# Substitutions in an antibody Fv directed at CcmA

This site on the cell shape determination protein CcmA, from Gammaproteobacteria, poses a mixed chemical problem. Its loops and strands set charged groups and histidines among glycines and hydrophobic side chains, so a binder must accommodate polar and nonpolar surface at close quarters.

Target sequence: MSIEHGKIEGDIEITSEFKMHGMFTGNVTVKQGGHLILHGMAAKSLTVEPGAVVEVPGMVTGNVVNNGGTLHIAGTVSGQVIENSGETNISENAALG

Starting Fv: VH: QVQLQESGAELMKPGASVKLSCKTSGYTFTDFFMEWLKQRPGHGLEWVGEIFPGDGEAKYNEKFKGRATFTADTSSNMAYMQLSSLTTEDSAIYYCAREDIDANGSLAYWGQGTSVTVSS VL: DIVMTQSPSSLSVSAGEKVTLSCKSSQSLLDSLFGLKYLAWYQQKPGQAPKLLIYGASTRYSGVPDRFTGSGSGTDFTLTISSVQAEDLAVYYCQNSYGDTFTFGAGTKLELK

Modelled complex:
């Protein structure tokens, strides 16, 4: 399976390739080995750990925290983008809170 | 309320190209995938593909790859499907549709459909 | 692609009868990680766009009468109409949304005698 279209309830940890068209209702943590492509929405916060790759063409309602991974934001973040370590790239067209 | 308004009926000749439109309202156009579907008389529904208007990423059913092209105009909230090299097998009703995340990503919102007739 | 097989292809019944429509998928539509069932049912009346009836195999969409019941798991799914009414004349489609493709069954046409 490569694409989730629906709502995933609760906090989740991602450790592999995951394409999200729907919505995470809880906090999302992407760990080493994880590759999240979020076209949909994260209703709370999104955390990127070392060795993770995260692309956000969609929306995060909470904060996005990069703790050592590779993060690309092209969509919307309503909270803060917190760049503790790692690589964070924010597109010129991104909408930040 | 979510509304999808499709363009009017098209009469086409084999070998031509057609461009269908889907005007959206009642939601943030750039936040949801737009799905395109084909329905031939007597043949049910077939997924043509999808586009994410926020970044223009599109995915096509292999049967239509190379002939179908999706675009989106975010300034007018319009999605488009162009289908080239038409044959009589492309005669169908074409729908735009949107997923409802609260319904497990099922297609809850549909345009009224655009009839395309290809005749020699 | 996941092949969706519906039976019967058509069905003629009297008002008030109970009908059962079958949908079978070539692969399981149950996601073991999240426990979700990626099966939906649609109703299409003549001259209209499809209308979502059931999602998640068994959950009725808003406004759908409770005479419509979805059931099943894995590869075998059923739509039951407990007492068919005249307004139920339509073609019924099942659809999978598992993975990155959407595929539909060929439909079951419901006619009234």
């Amino acid at each position: 399976m490569s694409i989730e279209h629906g709502k995933i309830e609760g906090d989740i940890e991602i450790t592999s390739e995951f394409k999200m068209h729907g919505m995470f209702t809880g906090n999302v943590t992407v760990k080493q080995g994880g590759h999240l492509i979020l076209h949909g929405m994260a209703a709370k916060s999104l955390t990127v750990e070392p060795g993770a790759v995260v692309e956000v063409p969609g929306m995060v309602t909470g904060n996005v925290v990069n703790n050592g991974g590779t993060l690309h934001i092209a969509g919307t973040v309503s909270g803060q983008v917190i760049e503790n370590s790692g690589e964070t790239n924010i597109s010129e067209n991104a909408a930040l809170g | 309320q979510v509304q999808l308004q499709e363009s009017g009926a098209e009469l086409m000749k084999p070998g031509a190209s057609v461009k269908l439109s889907c005007k959206t309202s009642g939601y943030t156009f750039t936040d949801f995938f737009m799905e395109w579907l084909k329905q031939r008389p007597g043949h049910g529904l077939e997924w043509v593909g999808e586009i994410f208007p926020g970044d223009g990423e599109a995915k096509y059913n292999e049967k239509f790859k190379g002939r179908a092209t999706f675009t989106a105009d975010t300034s007018s909230n319009m999605a488009y499907m162009q289908l080239s090299s038409l044959t009589t097998e492309d005669s169908a009703i074409y729908y735009c549709a949107r997923e409802d995340i609260d319904a497990n990503g099922s297609l809850a919102y549909w345009g009224q459909g655009t009839s395309v007739t290809v005749s020699s | 692609d996941i092949v969706m097989t519906q039976s019967p292809s058509s069905l003629s019944v009297s008002a008030g009868e109970k009908v059962t429509l079958s949908c079978k998928s070539s692969q399981s539509l149950l996601d073991s990680l999240f426990g979700l069932k990626y099966l939906a049912w649609y109703q299409q009346k003549p001259g209209q766009a499809p209308k979502l009836l059931i999602y998640g195999a068994s959950t009725r969409y808003s406004g759908v009468p409770d005479r419509f019941t979805g059931s099943g798991s894995g590869t075998d799914f059923t739509l039951t109409i407990s007492s068919v009414q005249a307004e139920d004349l339509a073609v019924y489609y099942c659809q999978n949304s598992y993975g990155d493709t959407f595929t539909f069954g060929a439909g079951t046409k419901l006619e009234l005698k």

All structures and effects are computed, the effects from interface scores, and none is measured experimentally. Binder residues carry H: (heavy) or L: (light), target residues have no prefix, and numbering is sequential along each chain. Each mutant derives from, and is compared with, the best design so far, the incumbent.

## H:p.Asp31Phe

H:p.Asp31Phe, in CDR-H1, gives a better predicted binder and becomes the incumbent. The aspartate only grazes His39, whereas the phenylalanine rests against Met59. An aromatic ring plausibly suits this nonpolar loop side chain. Elsewhere, L:Asp31 now lies near the similarly charged Glu4.

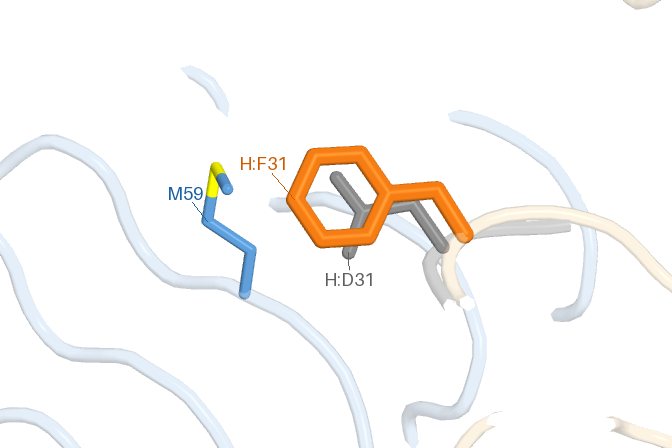
H:p.Asp31Phe beside Met59, with the old side chain gray, the new one orange and the target blue. Throughout, dashed lines are the polar contacts of just the one model drawn; the text counts only contacts that most of the models share.

## L:p.Leu36Arg and L:p.Tyr38Lys

The predicted effect of L:p.Leu36Arg with L:p.Tyr38Lys is positive, and both CDR-L1 substitutions are kept. The leucine scarcely reaches Glu4 and Ile8, but the arginine forms a salt bridge with Glu4 and a hydrogen bond to the Lys7 backbone. The lysine replaces the tyrosine's hydrogen bond and packing at Glu4 with a salt bridge. Charge complementarity is the likely explanation, although neither substitution is tested alone.

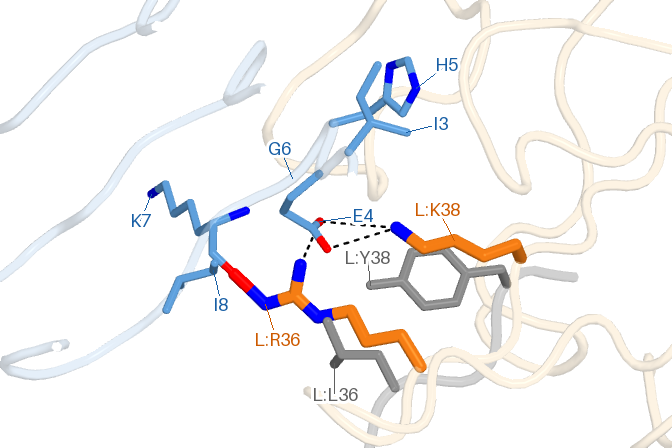
L:p.Leu36Arg and L:p.Tyr38Lys with target residues Ile3 to Ile8.

## H:p.Gly105Asp, L:p.Arg36Phe and L:p.Asp100Gly

Combining H:p.Gly105Asp, L:p.Arg36Phe and L:p.Asp100Gly yields a far poorer predicted binder, and the incumbent stands. The mutant cannot be placed reliably, so only the old contacts offer clues. It lacks the arginine that engages Glu4 and the CDR-L3 aspartate that pairs with Lys19, and it adds a carboxylate where H:Gly105 skims His5 and Gly6. Any of these could contribute.

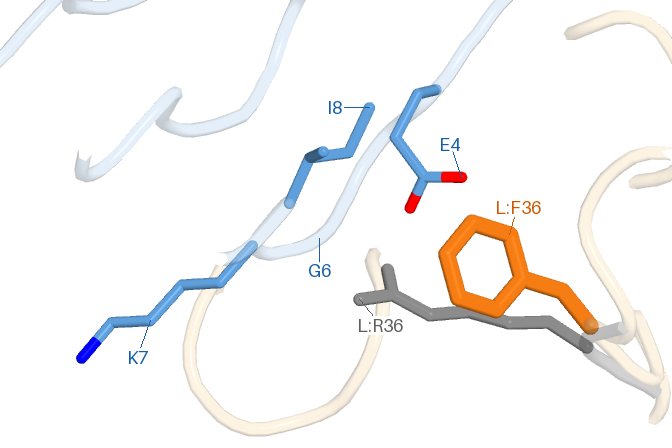
L:p.Arg36Phe laid onto the earlier design's pose, with Glu4, Gly6, Lys7 and Ile8.

## H:p.Phe33Leu and L:p.Phe34Tyr

The mutant carrying H:p.Phe33Leu and L:p.Phe34Tyr is far inferior by the score and is discarded. In CDR-H1, leucine retains His21 but loses His39. In CDR-L1, tyrosine retains Ile8 but loses Ile12 and Phe18, perhaps because its hydroxyl fits poorly in this hydrophobic patch. New H:Glu57 contacts with Lys19 and His39 do not compensate, and the blame cannot be apportioned.

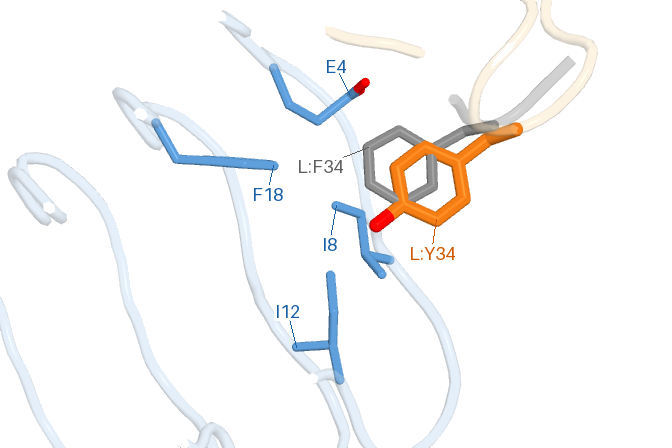
L:p.Phe34Tyr with Glu4, Ile8, Ile12 and Phe18.

## H:p.Glu57Gly

H:p.Glu57Gly has a negative predicted effect and is not retained. The CDR-H2 glutamate hydrogen-bonds to His39 in this comparison, while glycine makes no persistent contact. Losing a side chain against the histidine, or loosening the loop, may account for the cost.

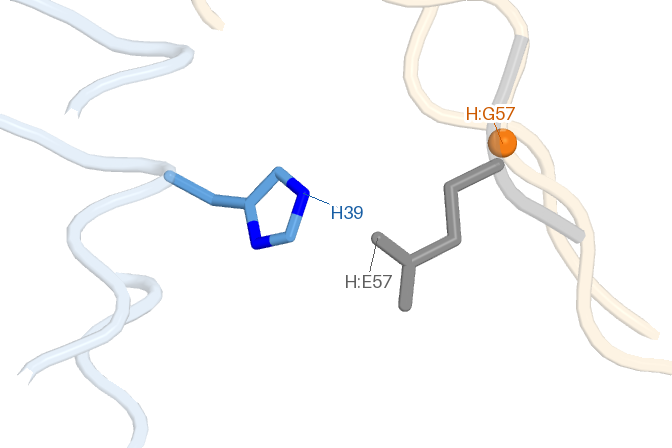
H:p.Glu57Gly beside His39.

## H:p.Phe31Gly and H:p.Asp55Thr

Together, H:p.Phe31Gly and H:p.Asp55Thr leave the score about level, so the incumbent remains. Glycine gives up Met59 and merely brushes His39. Threonine, in CDR-H2, stays against Pro57 but lacks the aspartate's hydrogen bond to His39, and L:Phe102 loses its packing on His5. The contacts do not explain why these losses are tolerated.

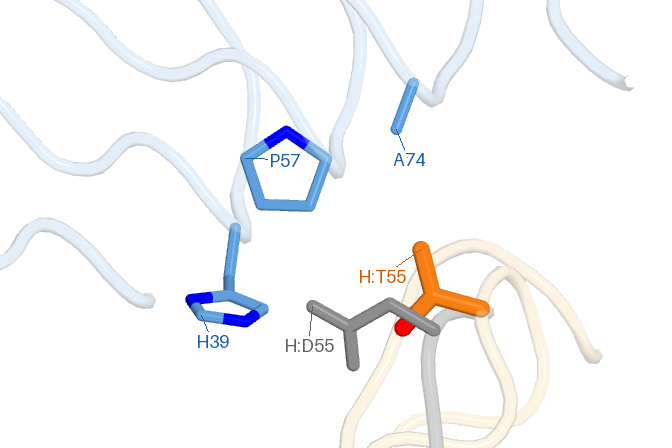
H:p.Asp55Thr with His39, Pro57 and Ala74.

## H:p.Phe52Tyr

With H:p.Phe52Tyr, the Fv is superior by the score and becomes the incumbent. The CDR-H2 ring still lies against His39 and Pro57 and now reaches Gly58, suggesting that the hydroxyl usefully extends it along this loop. Packing also appears between H:Phe32 and Met41 and between H:Ile101 and Met23.

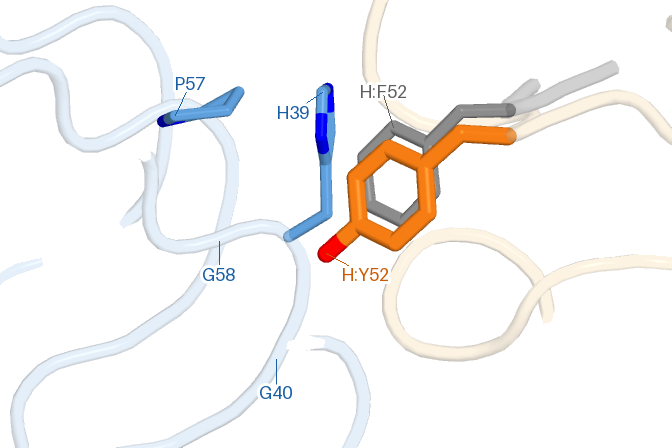
H:p.Phe52Tyr with His39, Gly40, Pro57 and Gly58.

## H:p.Glu99Lys, H:p.Ile101Pro and L:p.Thr59Asn

H:p.Glu99Lys, H:p.Ile101Pro and L:p.Thr59Asn jointly make a better predicted binder, and all are carried forward. In CDR-H3, lysine packs against and hydrogen-bonds to His5, as glutamate does. Proline keeps Gly6 and Gly22 but trades packing on Lys7 and Met23 for a main-chain hydrogen bond with the Lys7 backbone. H:Phe31 additionally reaches Met41. Neither residue at the CDR-L2 position holds a steady contact. The gain cannot be assigned to any single substitution.

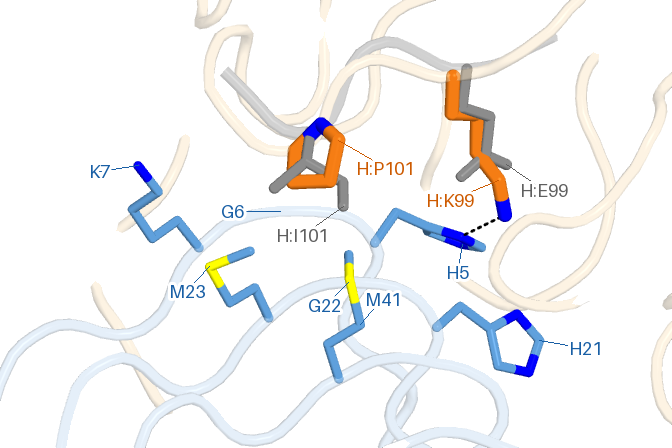
H:p.Ile101Pro and H:p.Glu99Lys with His5 to Lys7, His21 to Met23, and Met41.

## H:p.Phe31Leu and H:p.Phe33Ile

For H:p.Phe31Leu with H:p.Phe33Ile, the predicted effect is strongly negative, and the pair is dropped. Leucine touches Gly58 and Met59, where phenylalanine spans Met41, Met59 and Thr76. Isoleucine, like the earlier H:Leu33, keeps His21 but loses His39. H:Phe32, H:Tyr52 and H:Asp55 also shed packing, although the tyrosine gains a hydrogen bond to the His39 backbone. The recurring loss suggests that bridging the histidines takes a ring, but the second substitution confounds this reading.

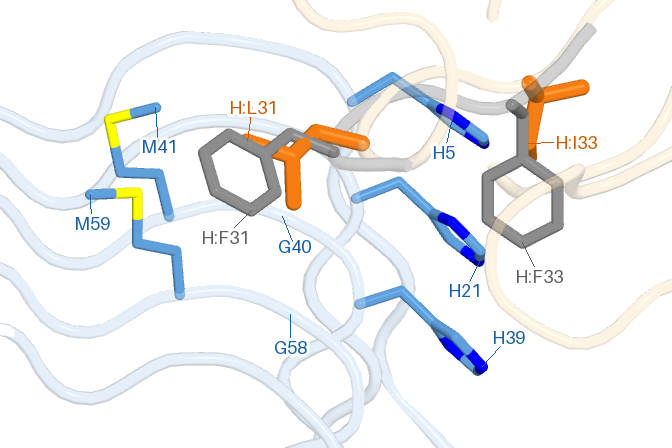
H:p.Phe31Leu and H:p.Phe33Ile with His21, His39, Met41, Gly58 and Met59.

## H:p.Phe32Trp

H:p.Phe32Trp is roughly neutral by the score and is not adopted. The larger CDR-H1 ring preserves the Met41 contact and adds Gly22. There appears to be room for an indole, but little reward for it.

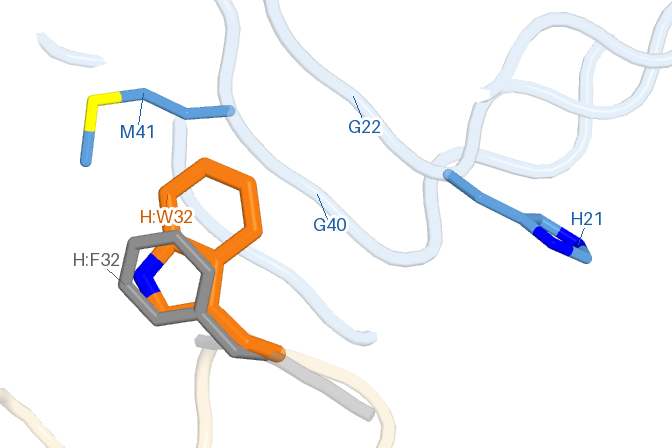
H:p.Phe32Trp with His21, Gly22, Gly40 and Met41.

## H:p.Glu57Val and H:p.Pro101Ile

Pairing H:p.Glu57Val with H:p.Pro101Ile gives a comparable predicted binder, leaving the incumbent in place. Valine lies against His39, as the glutamate now does. Given the glycine result, having a side chain here may matter more than its charge. The restored isoleucine recovers Met23 and forfeits the backbone bond to Lys7, possibly an even exchange.

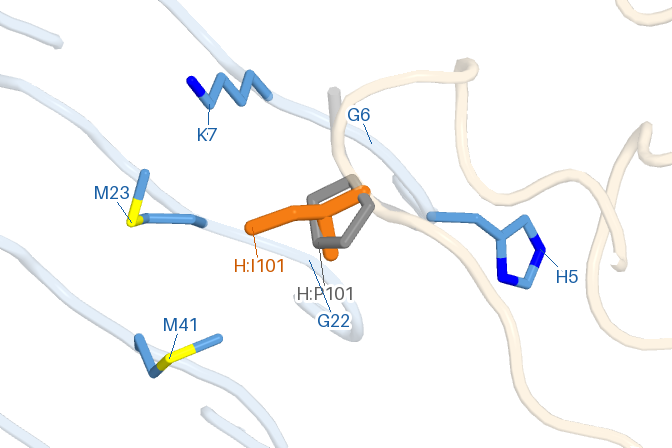
H:p.Pro101Ile with Gly6, Lys7, Gly22 and Met23.

## H:p.Pro101Tyr

The predicted effect of H:p.Pro101Tyr is negligible, and proline stays. Tyrosine maintains the backbone bond to Lys7 and the Gly22 contact, loses Gly6, and adds His21, Met23 and Met41. This CDR-H3 position seems to accept very different shapes without benefiting from broader coverage.

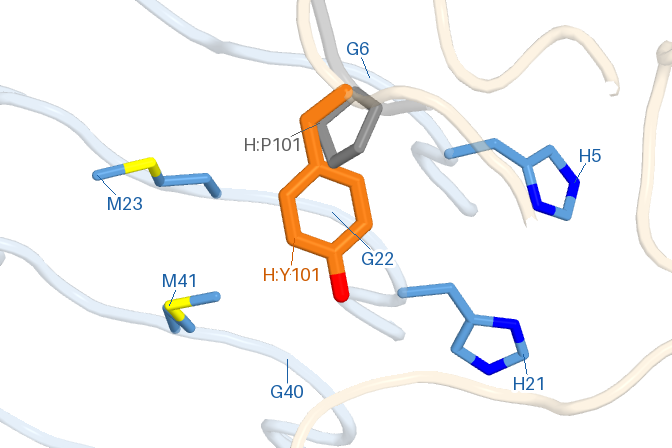
H:p.Pro101Tyr with Gly6, His21, Gly22, Met23 and Met41.

## L:p.Asp31Gly

L:p.Asp31Gly scores about the same as the incumbent and is set aside. Glycine removes the CDR-L1 negative charge near Glu4 and makes no lasting contact, while L:Phe34 loses Phe18. The repulsion may be weak, or the lost packing may offset its relief.

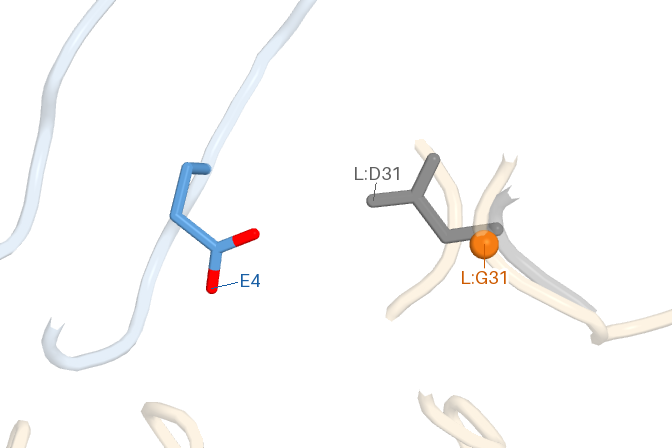
L:p.Asp31Gly beside Glu4.

## H:p.Gly105Tyr

H:p.Gly105Tyr produces a far poorer predicted binder and is rejected. The CDR-H3 glycine lightly touches His5 and Gly6, and no trustworthy complex emerges with tyrosine. The position probably lacks room for a substantial side chain, which would also fit the earlier mutant containing H:Asp105.

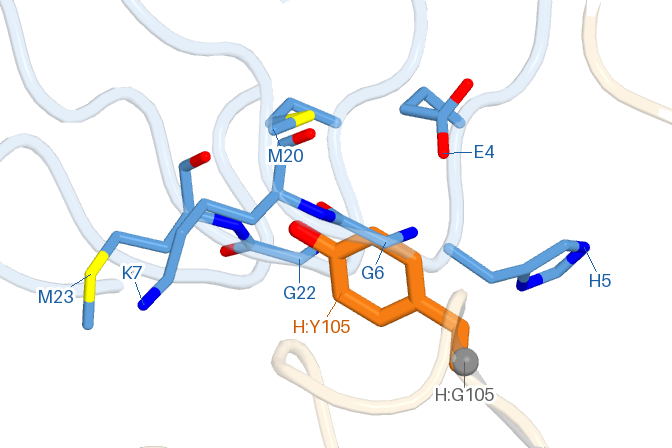
H:p.Gly105Tyr laid onto the earlier design's pose, with Glu4 to Lys7, Met20, Gly22 and Met23.

## H:p.Phe33Tyr, H:p.Asp102Ile and L:p.Phe102Lys

The combination of H:p.Phe33Tyr, H:p.Asp102Ile and L:p.Phe102Lys is far inferior by the score, and the incumbent holds. The mutant's placement is too uncertain to define new contacts. It adds a hydroxyl to the ring against His21 and His39, removes the CDR-H3 salt-bridge partner of Lys7, and replaces the CDR-L3 ring on His5 with a charge. Their separate costs are unknown.

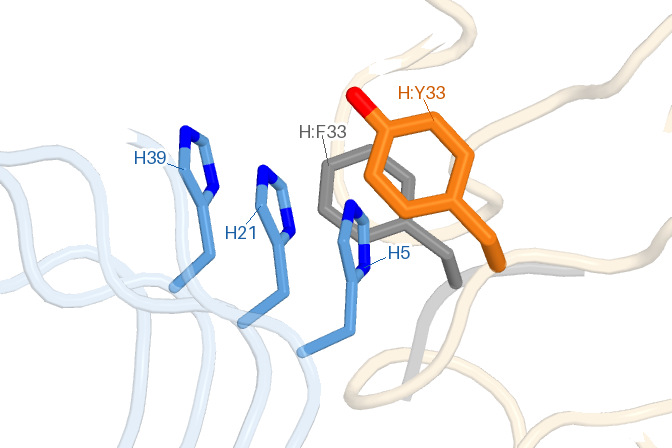
H:p.Phe33Tyr with His5, His21 and His39.

## The retained substitutions

The best design carries H:p.Asp31Phe, H:p.Phe52Tyr, H:p.Glu99Lys, H:p.Ile101Pro, L:p.Leu36Arg, L:p.Tyr38Lys and L:p.Thr59Asn. It is a far better predicted binder than the starting Fv, and its interface is modelled with confidence.

Final Fv: VH: QVQLQESGAELMKPGASVKLSCKTSGYTFTFFFMEWLKQRPGHGLEWVGEIYPGDGEAKYNEKFKGRATFTADTSSNMAYMQLSSLTTEDSAIYYCARKDPDANGSLAYWGQGTSVTVSS VL: DIVMTQSPSSLSVSAGEKVTLSCKSSQSLLDSLFGRKKLAWYQQKPGQAPKLLIYGASNRYSGVPDRFTGSGSGTDFTLTISSVQAEDLAVYYCQNSYGDTFTFGAGTKLELK

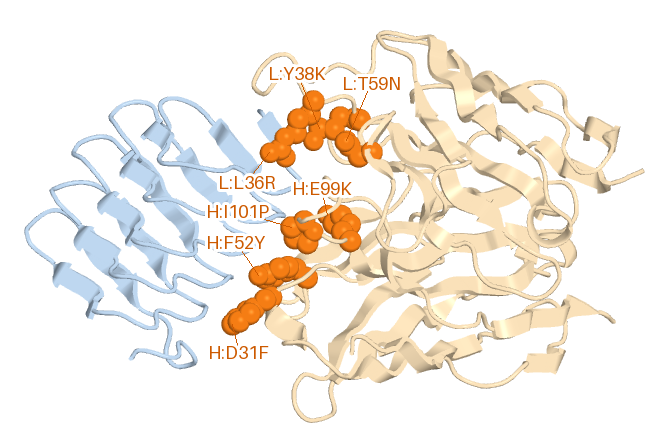
The final complex, with the target pale blue, the binder pale orange and side chains that differ from the start as orange spheres.

## What the predictions favor

On the heavy chain, the predictions favor aromatic rings against the target's loops: H:Phe31 on Met41 and Met59, H:Tyr52 along His39, Pro57 and Gly58, and probably H:Phe33 across His21 and His39. The first two help individually, although H:Phe31 is dispensable in one combination. On the light chain, they favor the cationic pair L:Arg36 and L:Lys38 at Glu4, and probably the nonpolar L:Phe34 on Ile8, Ile12 and Phe18.

The modelled interface also holds His5 with H:Lys99 and L:Phe102, and Lys7 with H:Asp102, though their individual worth is untested. H:Phe32 and H:Pro101 tolerate larger rings without gain. The predictions argue against adding bulk at H:Gly105 or stripping the side chain from H:Glu57 and, from combined substitutions only, against altering H:Phe33 or L:Phe34.